# A nanobody against a Burkholderiaceae immunity protein

The starting design was a 115-residue nanobody with no reliably predicted position on its target, immunity protein 50 of a Burkholderiaceae polymorphic toxin system. All structures and binding effects described here came from computation, not measurement.

Target sequence: MRLTLEPLWRDYDGMLQLGFSMQGSGFAAEIDFYAYPESIETFGRSLYEFPLSSTDEVVFENGSNAPNAYSWLVLRAFVFDGVGHSALEVECQRNGTRLVSARSRFAVELEPATINRLGSELANWASSAGDESFVFDSGQR

Starting nanobody: QLQLVESGGGLVQAGGSMRLSCAASRNIDDMFMGWHRQAPGKQRELVAKINGGYIHYADSVKGRFTISRDNTKNTVYLQMNSLKVEDTAVYYCAAQDRYTNEVYWGQGTQVTVSS

Co-folded model of the target and the binder:
């Protein structure tokens, strides 16, 4: 699994426009979204502590799935069995004309330690103001 | 240069509604627009922004406030519903040119919410 955040622009109060991409399991998701670095840092810290239970779930949700929303991006780390096997799921939606609109949803099984590493790297990147491209490679299929 | 002029502030009872307007002196098609506020003794904080098609609200105002823009009138609005005493502040309009990164501020309009 490979996940990237590309800083496209930063506004005057620190909000980033980010190009998101995630690839795994033969599928891809790509979307741009707006976020403050602090929201990404918070998500990263929660991923670092994942899982807190055999039913734990950590969610980053940006935007909404409403028809008039700019974008919708959901990243979900979750335990999918009673024994602690875990996954990272992406769901995203871009609205527009038939030529522009798109939706993607898939999950990649990841070890909890890999999710924790993603979390620490996201938190570190976000705390450094998110000025450079973020690239994460799980080394897992 | 861009000038921003806020209007629509005043005194309102808690639970009431108010609409602020921000008139720009020229075309705002390429501007990211926002509303900030500063309460007595506090730092200025973001209320709402509209960056292209993207809209963001501070948690404290979600579901109560609505930002919108009318580019044909070079105007940005803030509809404020279910007002609370803690919404009392000076409200500032802000604009940022997406190409030059230049930032412009209005002089502010006072909103006072009484119980």
């Amino acid at each position: 699994m490979r996940l990237t955040l590309e800083p496209l622009w930063r506004d005057y109060d620190g909000m980033l426009q980010l190009g998101f991409s995630m690839q795994g399991s033969g599928f891809a998701a790509e979307i741009d979204f707006y976020a403050y670095p602090e929201s990404i840092e918070t998500f990263g810290r929660s991923l670092y502590e994942f899982p807190l239970s055999s039913t734990d779930e950590v969610v980053f949700e940006n935007g909404s799935n409403a028809p008039n929303a700019y974008s919708w991006l959901v990243l979900r780390a979750f335990v999918f069995d009673g024994v602690g096997h875990s996954a990272l799921e992406v769901e995203c939606q871009r609205n527009g004309t038939r030529l522009v609109s798109a939706r993607s949803r898939f999950a990649v099984e990841l070890e909890p330690a890999t999710i924790n590493r993603l979390g620490s790297e996201l938190a570190n990147w976000a705390s450094s103001a998110g000025d450079e491209s973020f690239v994460f490679d799980s080394g897992q299929r | 240069q861009l000038q921003l002029v806020e209007s629509g502030g005043g005194l309102v009872q808690a639970g009431g509604s108010m609409r602020l307007s921000c008139a720009a002196s020229r075309n705002i098609d390429d501007m990211f627009m926002g509303w900030h506020r500063q309460a007595p003794g506090k730092q200025r904080e973001l209320v709402a922004k509209i960056n292209g098609g993207y809209i963001h609200y501070a948690d404290s105002v979600k579901g109560r406030f609505t930002i919108s823009r009318d580019n044909t009138k070079n105007t940005v609005y803030l509809q404020m519903n279910s007002l609370k005493v803690e919404d009392t502040a000076v409200y500032y309009c802000a604009a940022q040119d997406r190409y030059t990164n230049e930032v412009y501020w209005g002089q502010g309009t006072q909103v006072t919410v009484s119980s």

Residues are numbered sequentially along each chain, not by an antibody convention. Each candidate was made from the best design so far, the incumbent, and compared with it.

## The CDR2 and CDR3 loops

The first candidate combined histidine 56 to isoleucine in CDR2 with glutamine 96 to tyrosine in CDR3, and was predicted to bind worse. Neither it nor the incumbent could be placed with confidence, so contacts offered no explanation.

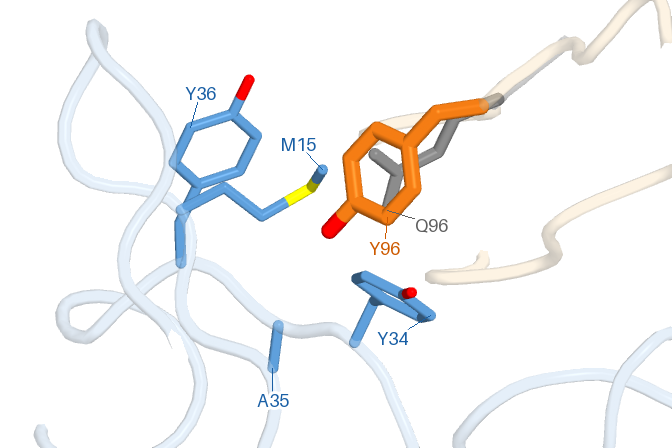
Glutamine 96 to tyrosine near target Met15, Tyr34, Ala35 and Tyr36, with the old binder overlaid on the new pose (old side chain gray, new orange, target blue). The close-ups each come from a single predicted structure, whose polar contacts are dashed; the text counts only contacts that most of the models share.

Alanine 94 to methionine, in CDR3, was predicted to weaken binding. A methyl group became a long, flexible side chain, and the binding arrangement remained uncertain.

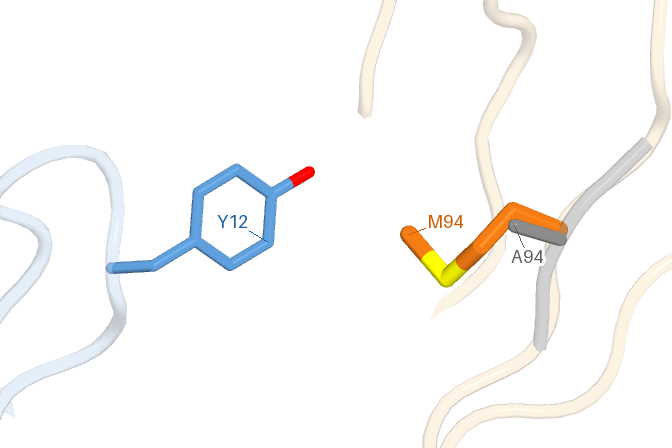
Alanine 94 to methionine, overlaid on the new pose beside target Tyr12.

Two CDR2 edits, lysine 49 to tyrosine and asparagine 51 to isoleucine, together weakened predicted binding. They removed a charge and added hydrophobic surface, without yielding a dependable model of the complex.

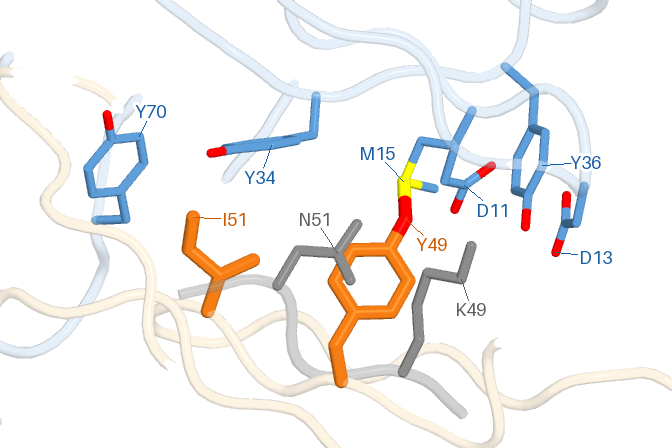
Lysine 49 to tyrosine and asparagine 51 to isoleucine, with target Asp11, Asp13, Met15, Tyr34, Tyr36 and Tyr70.

Asparagine 51 to isoleucine alone was also predicted to bind worse. Isoleucine's side chain cannot form hydrogen bonds, but the placement was too doubtful to show whether that mattered.

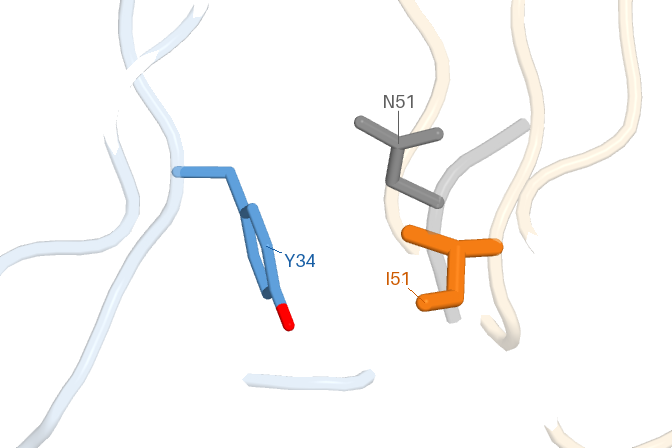
Asparagine 51 to isoleucine, overlaid on the new pose beside target Tyr34.

Lysine 49 to arginine was predicted to weaken binding, although it preserved the positive charge. Again, no trustworthy contacts were available.

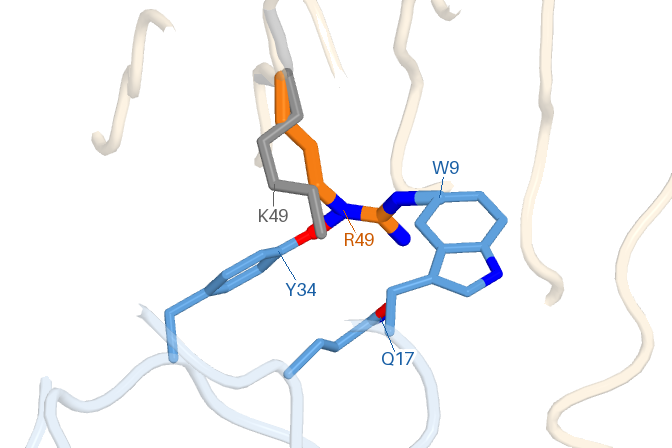
Lysine 49 to arginine, overlaid on the new pose near target Trp9, Gln17 and Tyr34.

With glutamine 96 to valine, the nanobody was predicted to bind worse. The short, branched side chain left its orientation unresolved, and the starting design remained the incumbent.

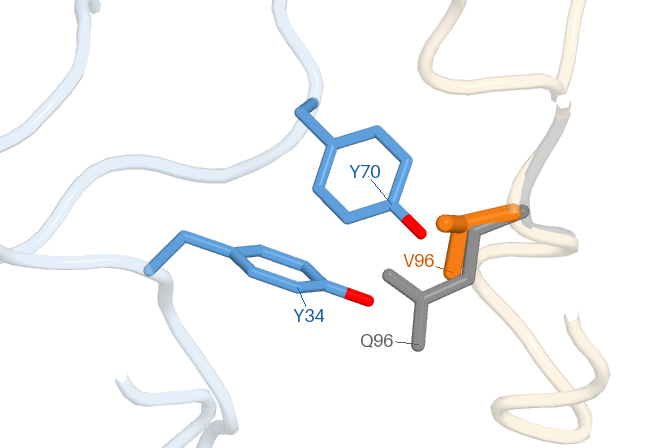
Glutamine 96 to valine, overlaid on the new pose near target Tyr34 and Tyr70.

Tyrosine 54 to phenylalanine, in CDR2, was predicted to strengthen binding greatly. The nanobody now took up a well-defined position, with Phe54 against target Met15, Tyr34 and Tyr70. The edit removed only a hydroxyl, which suggested that this patch of sulfur and aromatic rings poorly accommodated a polar tip. This candidate became the incumbent.

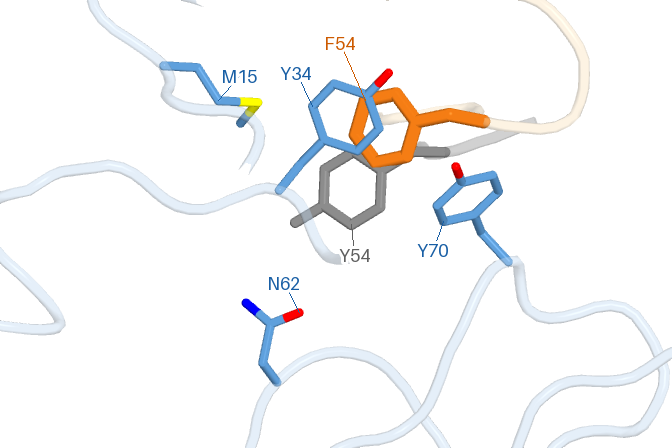
Tyrosine 54 to phenylalanine among target Met15, Tyr34, Asn62 and Tyr70.

Pairing phenylalanine 54 to tryptophan with glutamine 96 to isoleucine made predicted binding far worse. In the incumbent, Phe54 occupied its hydrophobic patch, while Gln96 lay against target Trp9, Asp11 and Tyr12 and hydrogen-bonded to the Tyr12 backbone. The candidate could not be placed reliably. An oversized ring, the missing amide or both might have been responsible.

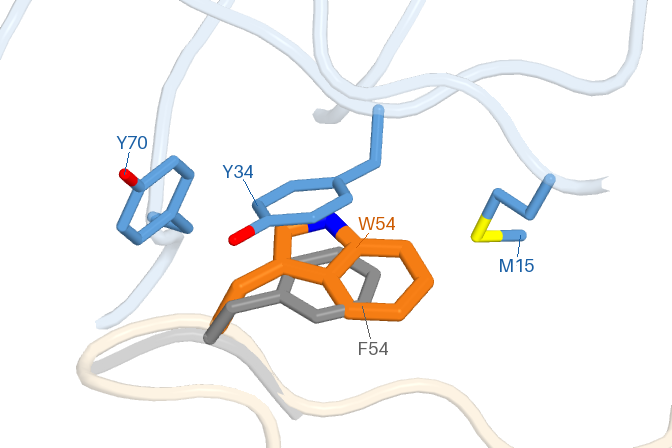
Phenylalanine 54 to tryptophan, overlaid on the earlier pose with target Met15, Tyr34 and Tyr70.

## Polar side chains at the interface

Lysine 49 to arginine, now in the Phe54 background, was predicted to weaken binding sharply. The incumbent's Lys49 formed salt bridges with target Asp11 and Asp13, rested against Asp13 and hydrogen-bonded to Tyr36. With arginine, the complex became ill-defined. Charge alone was apparently insufficient: lysine's compact ammonium group may have fitted where a broad guanidinium could not.

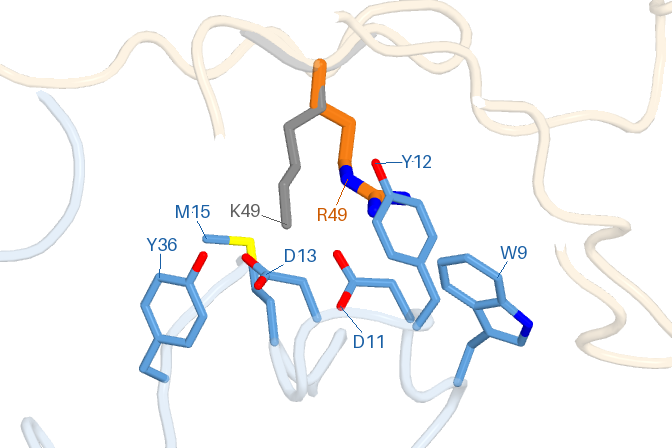
Lysine 49 to arginine, overlaid on the earlier pose with target residues including Asp11, Asp13 and Tyr36.

Asparagine 51 to histidine left predicted binding about the same. A hydrogen bond to target Tyr34 gave way to a glancing contact, implying that this bond was dispensable. The incumbent kept Asn51.

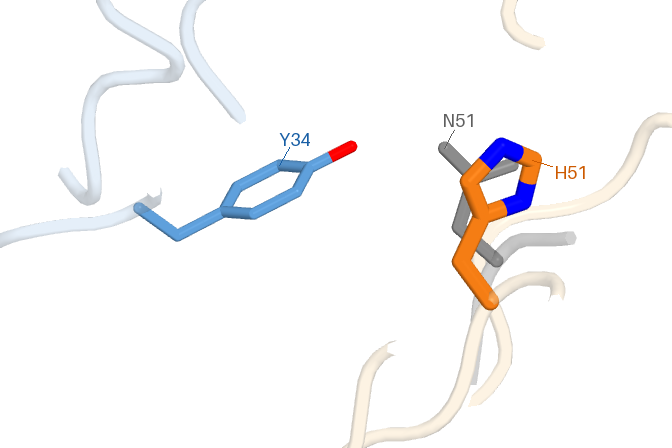
Asparagine 51 to histidine beside target Tyr34.

The candidate carrying asparagine 51 to arginine was predicted to bind far worse. Arg51 lay against target Tyr34 instead of hydrogen-bonding to it, and gained a salt bridge with target Asp11. Meanwhile, binder Lys49 lost its hydrogen bond to target Tyr36. A second positive group reaching for Asp11 may have disturbed the lysine's network, costing more than the new bridge supplied.

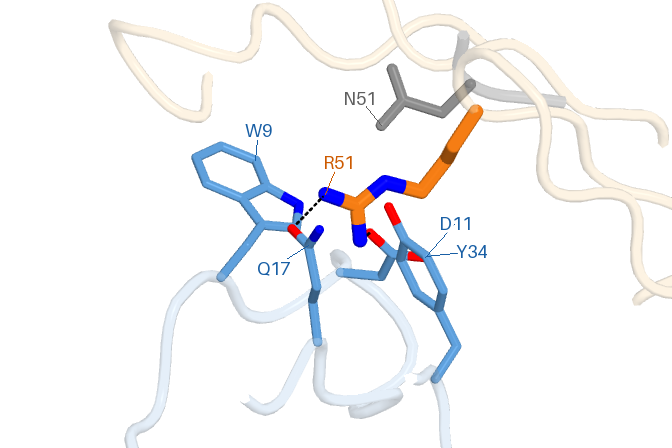
Asparagine 51 to arginine with target Trp9, Asp11, Gln17 and Tyr34.

In CDR3, arginine 98 to valine was predicted to weaken binding greatly. Arg98 had packed against target Trp9, hydrogen-bonded to it through the binder backbone and also bonded to target Gln17. The valine candidate had no dependable placement. Its side chain probably lacked the reach to cover the tryptophan, and it offered the glutamine no polar group.

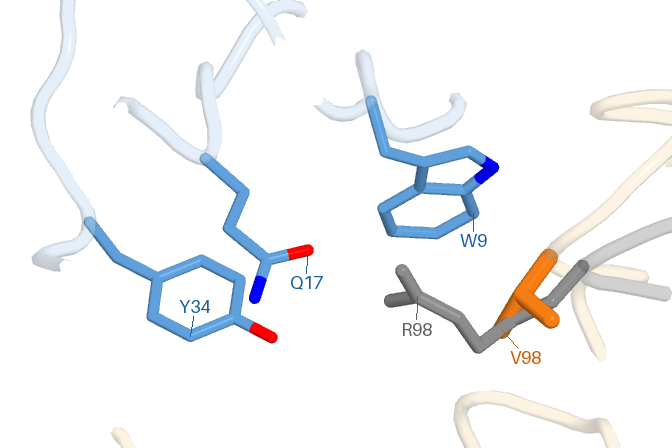
Arginine 98 to valine, overlaid on the earlier pose with target Trp9, Gln17 and Tyr34.

In CDR2, glycine 53 to arginine was predicted to strengthen binding. Glycine had only grazed target Tyr70, whereas arginine packed against it and hydrogen-bonded to the backbone of target Asn95. The long side chain plausibly engaged loop surface that had gone unused. Arg53 joined Phe54 in the new incumbent.

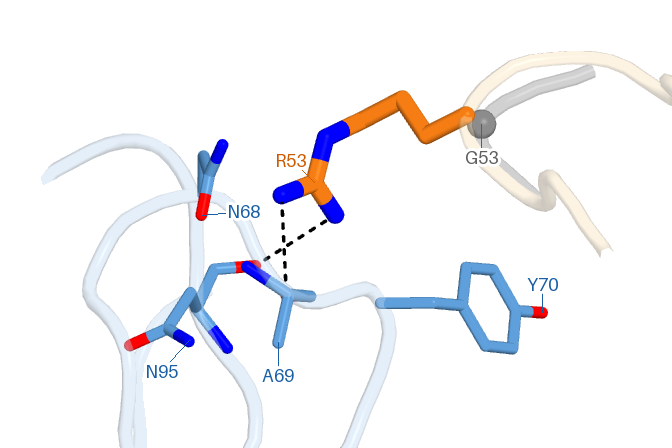
Glycine 53 to arginine near target Asn68, Ala69, Tyr70 and Asn95.

Lysine 49 to threonine together with alanine 94 to methionine gave far weaker predicted binding, and the nanobody's position became uncertain. Binder Ala94 had only brushed target Tyr12, while Lys49 had bridged target Asp11 and Asp13. Losing that charge was a likely cause, although the paired edits could not be separated.

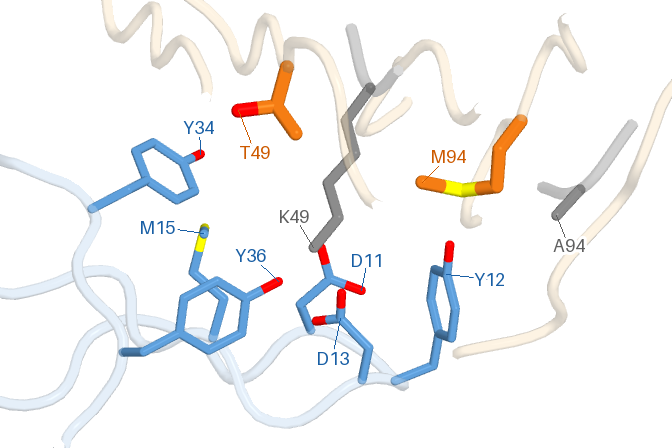
Lysine 49 to threonine and alanine 94 to methionine, with target residues including Asp11, Tyr12, Asp13 and Tyr36.

A candidate combining phenylalanine 54 to lysine with glutamine 96 to threonine was predicted to bind far worse, and no clear binding arrangement emerged. Lysine put a charge where a ring had met target Met15, Tyr34 and Tyr70. Threonine was perhaps too short to reach the target's Tyr12 backbone. Either could have contributed.

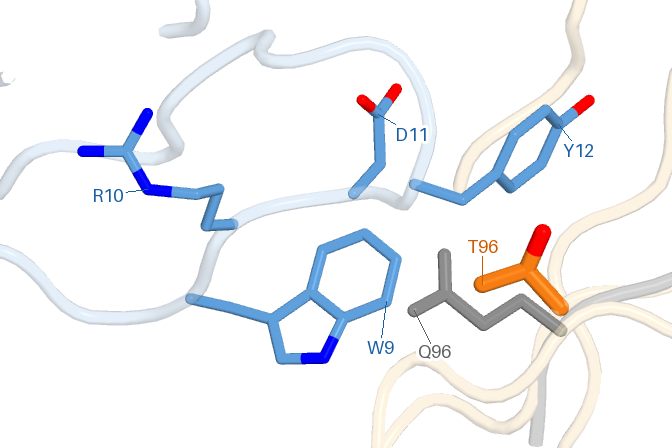
Glutamine 96 to threonine, overlaid on the earlier pose with target Trp9, Arg10, Asp11 and Tyr12.

## CDR1 and the surface around target Trp9

Phenylalanine 32 to tyrosine, in CDR1, was predicted to weaken binding greatly. The ring kept its contact with target Trp9 but lost that with Tyr34. Binder Asn51 switched its hydrogen bond from target Tyr34 to Asp11, and binder Lys49 and Asn101 lost theirs to target Tyr36 and Trp9, respectively. The added hydroxyl seemed to have rearranged the polar network, and new packing by the two asparagines evidently did not compensate.

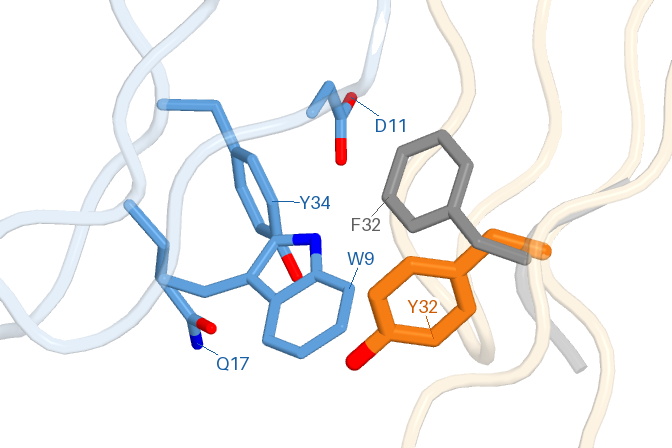
Phenylalanine 32 to tyrosine with target Trp9, Asp11, Gln17 and Tyr34.

Phenylalanine 32 to leucine, combined with alanine 94 to methionine, was predicted to strengthen binding. Leu32 kept the contact with target Trp9 and exchanged Tyr34 for Asp11 and Tyr12, while Met94 settled against Tyr12, which alanine had scarcely reached. Binder Lys49 gained contact with target Met15. In exchange, binder Val103 and Trp105 no longer packed against target Tyr12, and binder Arg53 lost its hydrogen bond to target Asn95.

The smaller leucine and longer methionine may have fitted together around Tyr12. Neither could be credited alone, since leucine was never tried separately and methionine had weakened predicted binding in the starting design. Both edits were kept.

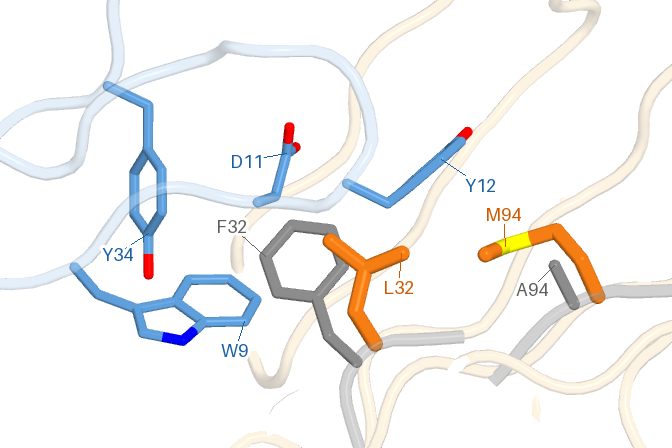
Phenylalanine 32 to leucine and alanine 94 to methionine, with target Trp9, Asp11, Tyr12 and Tyr34.

## The whole interface

The best design carried Leu32, Arg53, Phe54 and Met94. It had a confidently modelled interface and was predicted to bind far better than the start.

Final nanobody: QLQLVESGGGLVQAGGSMRLSCAASRNIDDMLMGWHRQAPGKQRELVAKINGRFIHYADSVKGRFTISRDNTKNTVYLQMNSLKVEDTAVYYCMAQDRYTNEVYWGQGTQVTVSS

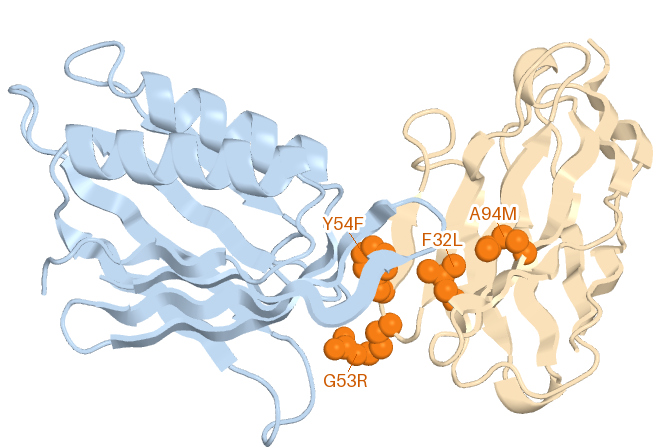
The final complex, with the target pale blue, the binder pale orange and side chains that differ from the start as orange spheres.

The predictions favored nonpolar packing on two target patches. Met15, Tyr34 and Tyr70 suited phenylalanine at binder position 54, flanked by binder His56 against Met15 and Arg53 against Tyr70. The surface around target Trp9 and Tyr12 suited the aliphatic pair Leu32 and Met94, with the binder's framework His36 also packing against Tyr12 and hydrogen-bonding to it.

They also favored keeping specific polar groups on the binder: Lys49 for target Asp11, Asp13 and Tyr36, Gln96 for the Tyr12 backbone, and Arg98 for Trp9 and Gln17. Binder position 51 accepted asparagine or histidine. They disfavored a ring hydroxyl at 32 or 54, isoleucine or arginine at 51, a short hydrophobic residue at 96 or 98, and replacing Lys49, even with another positive side chain.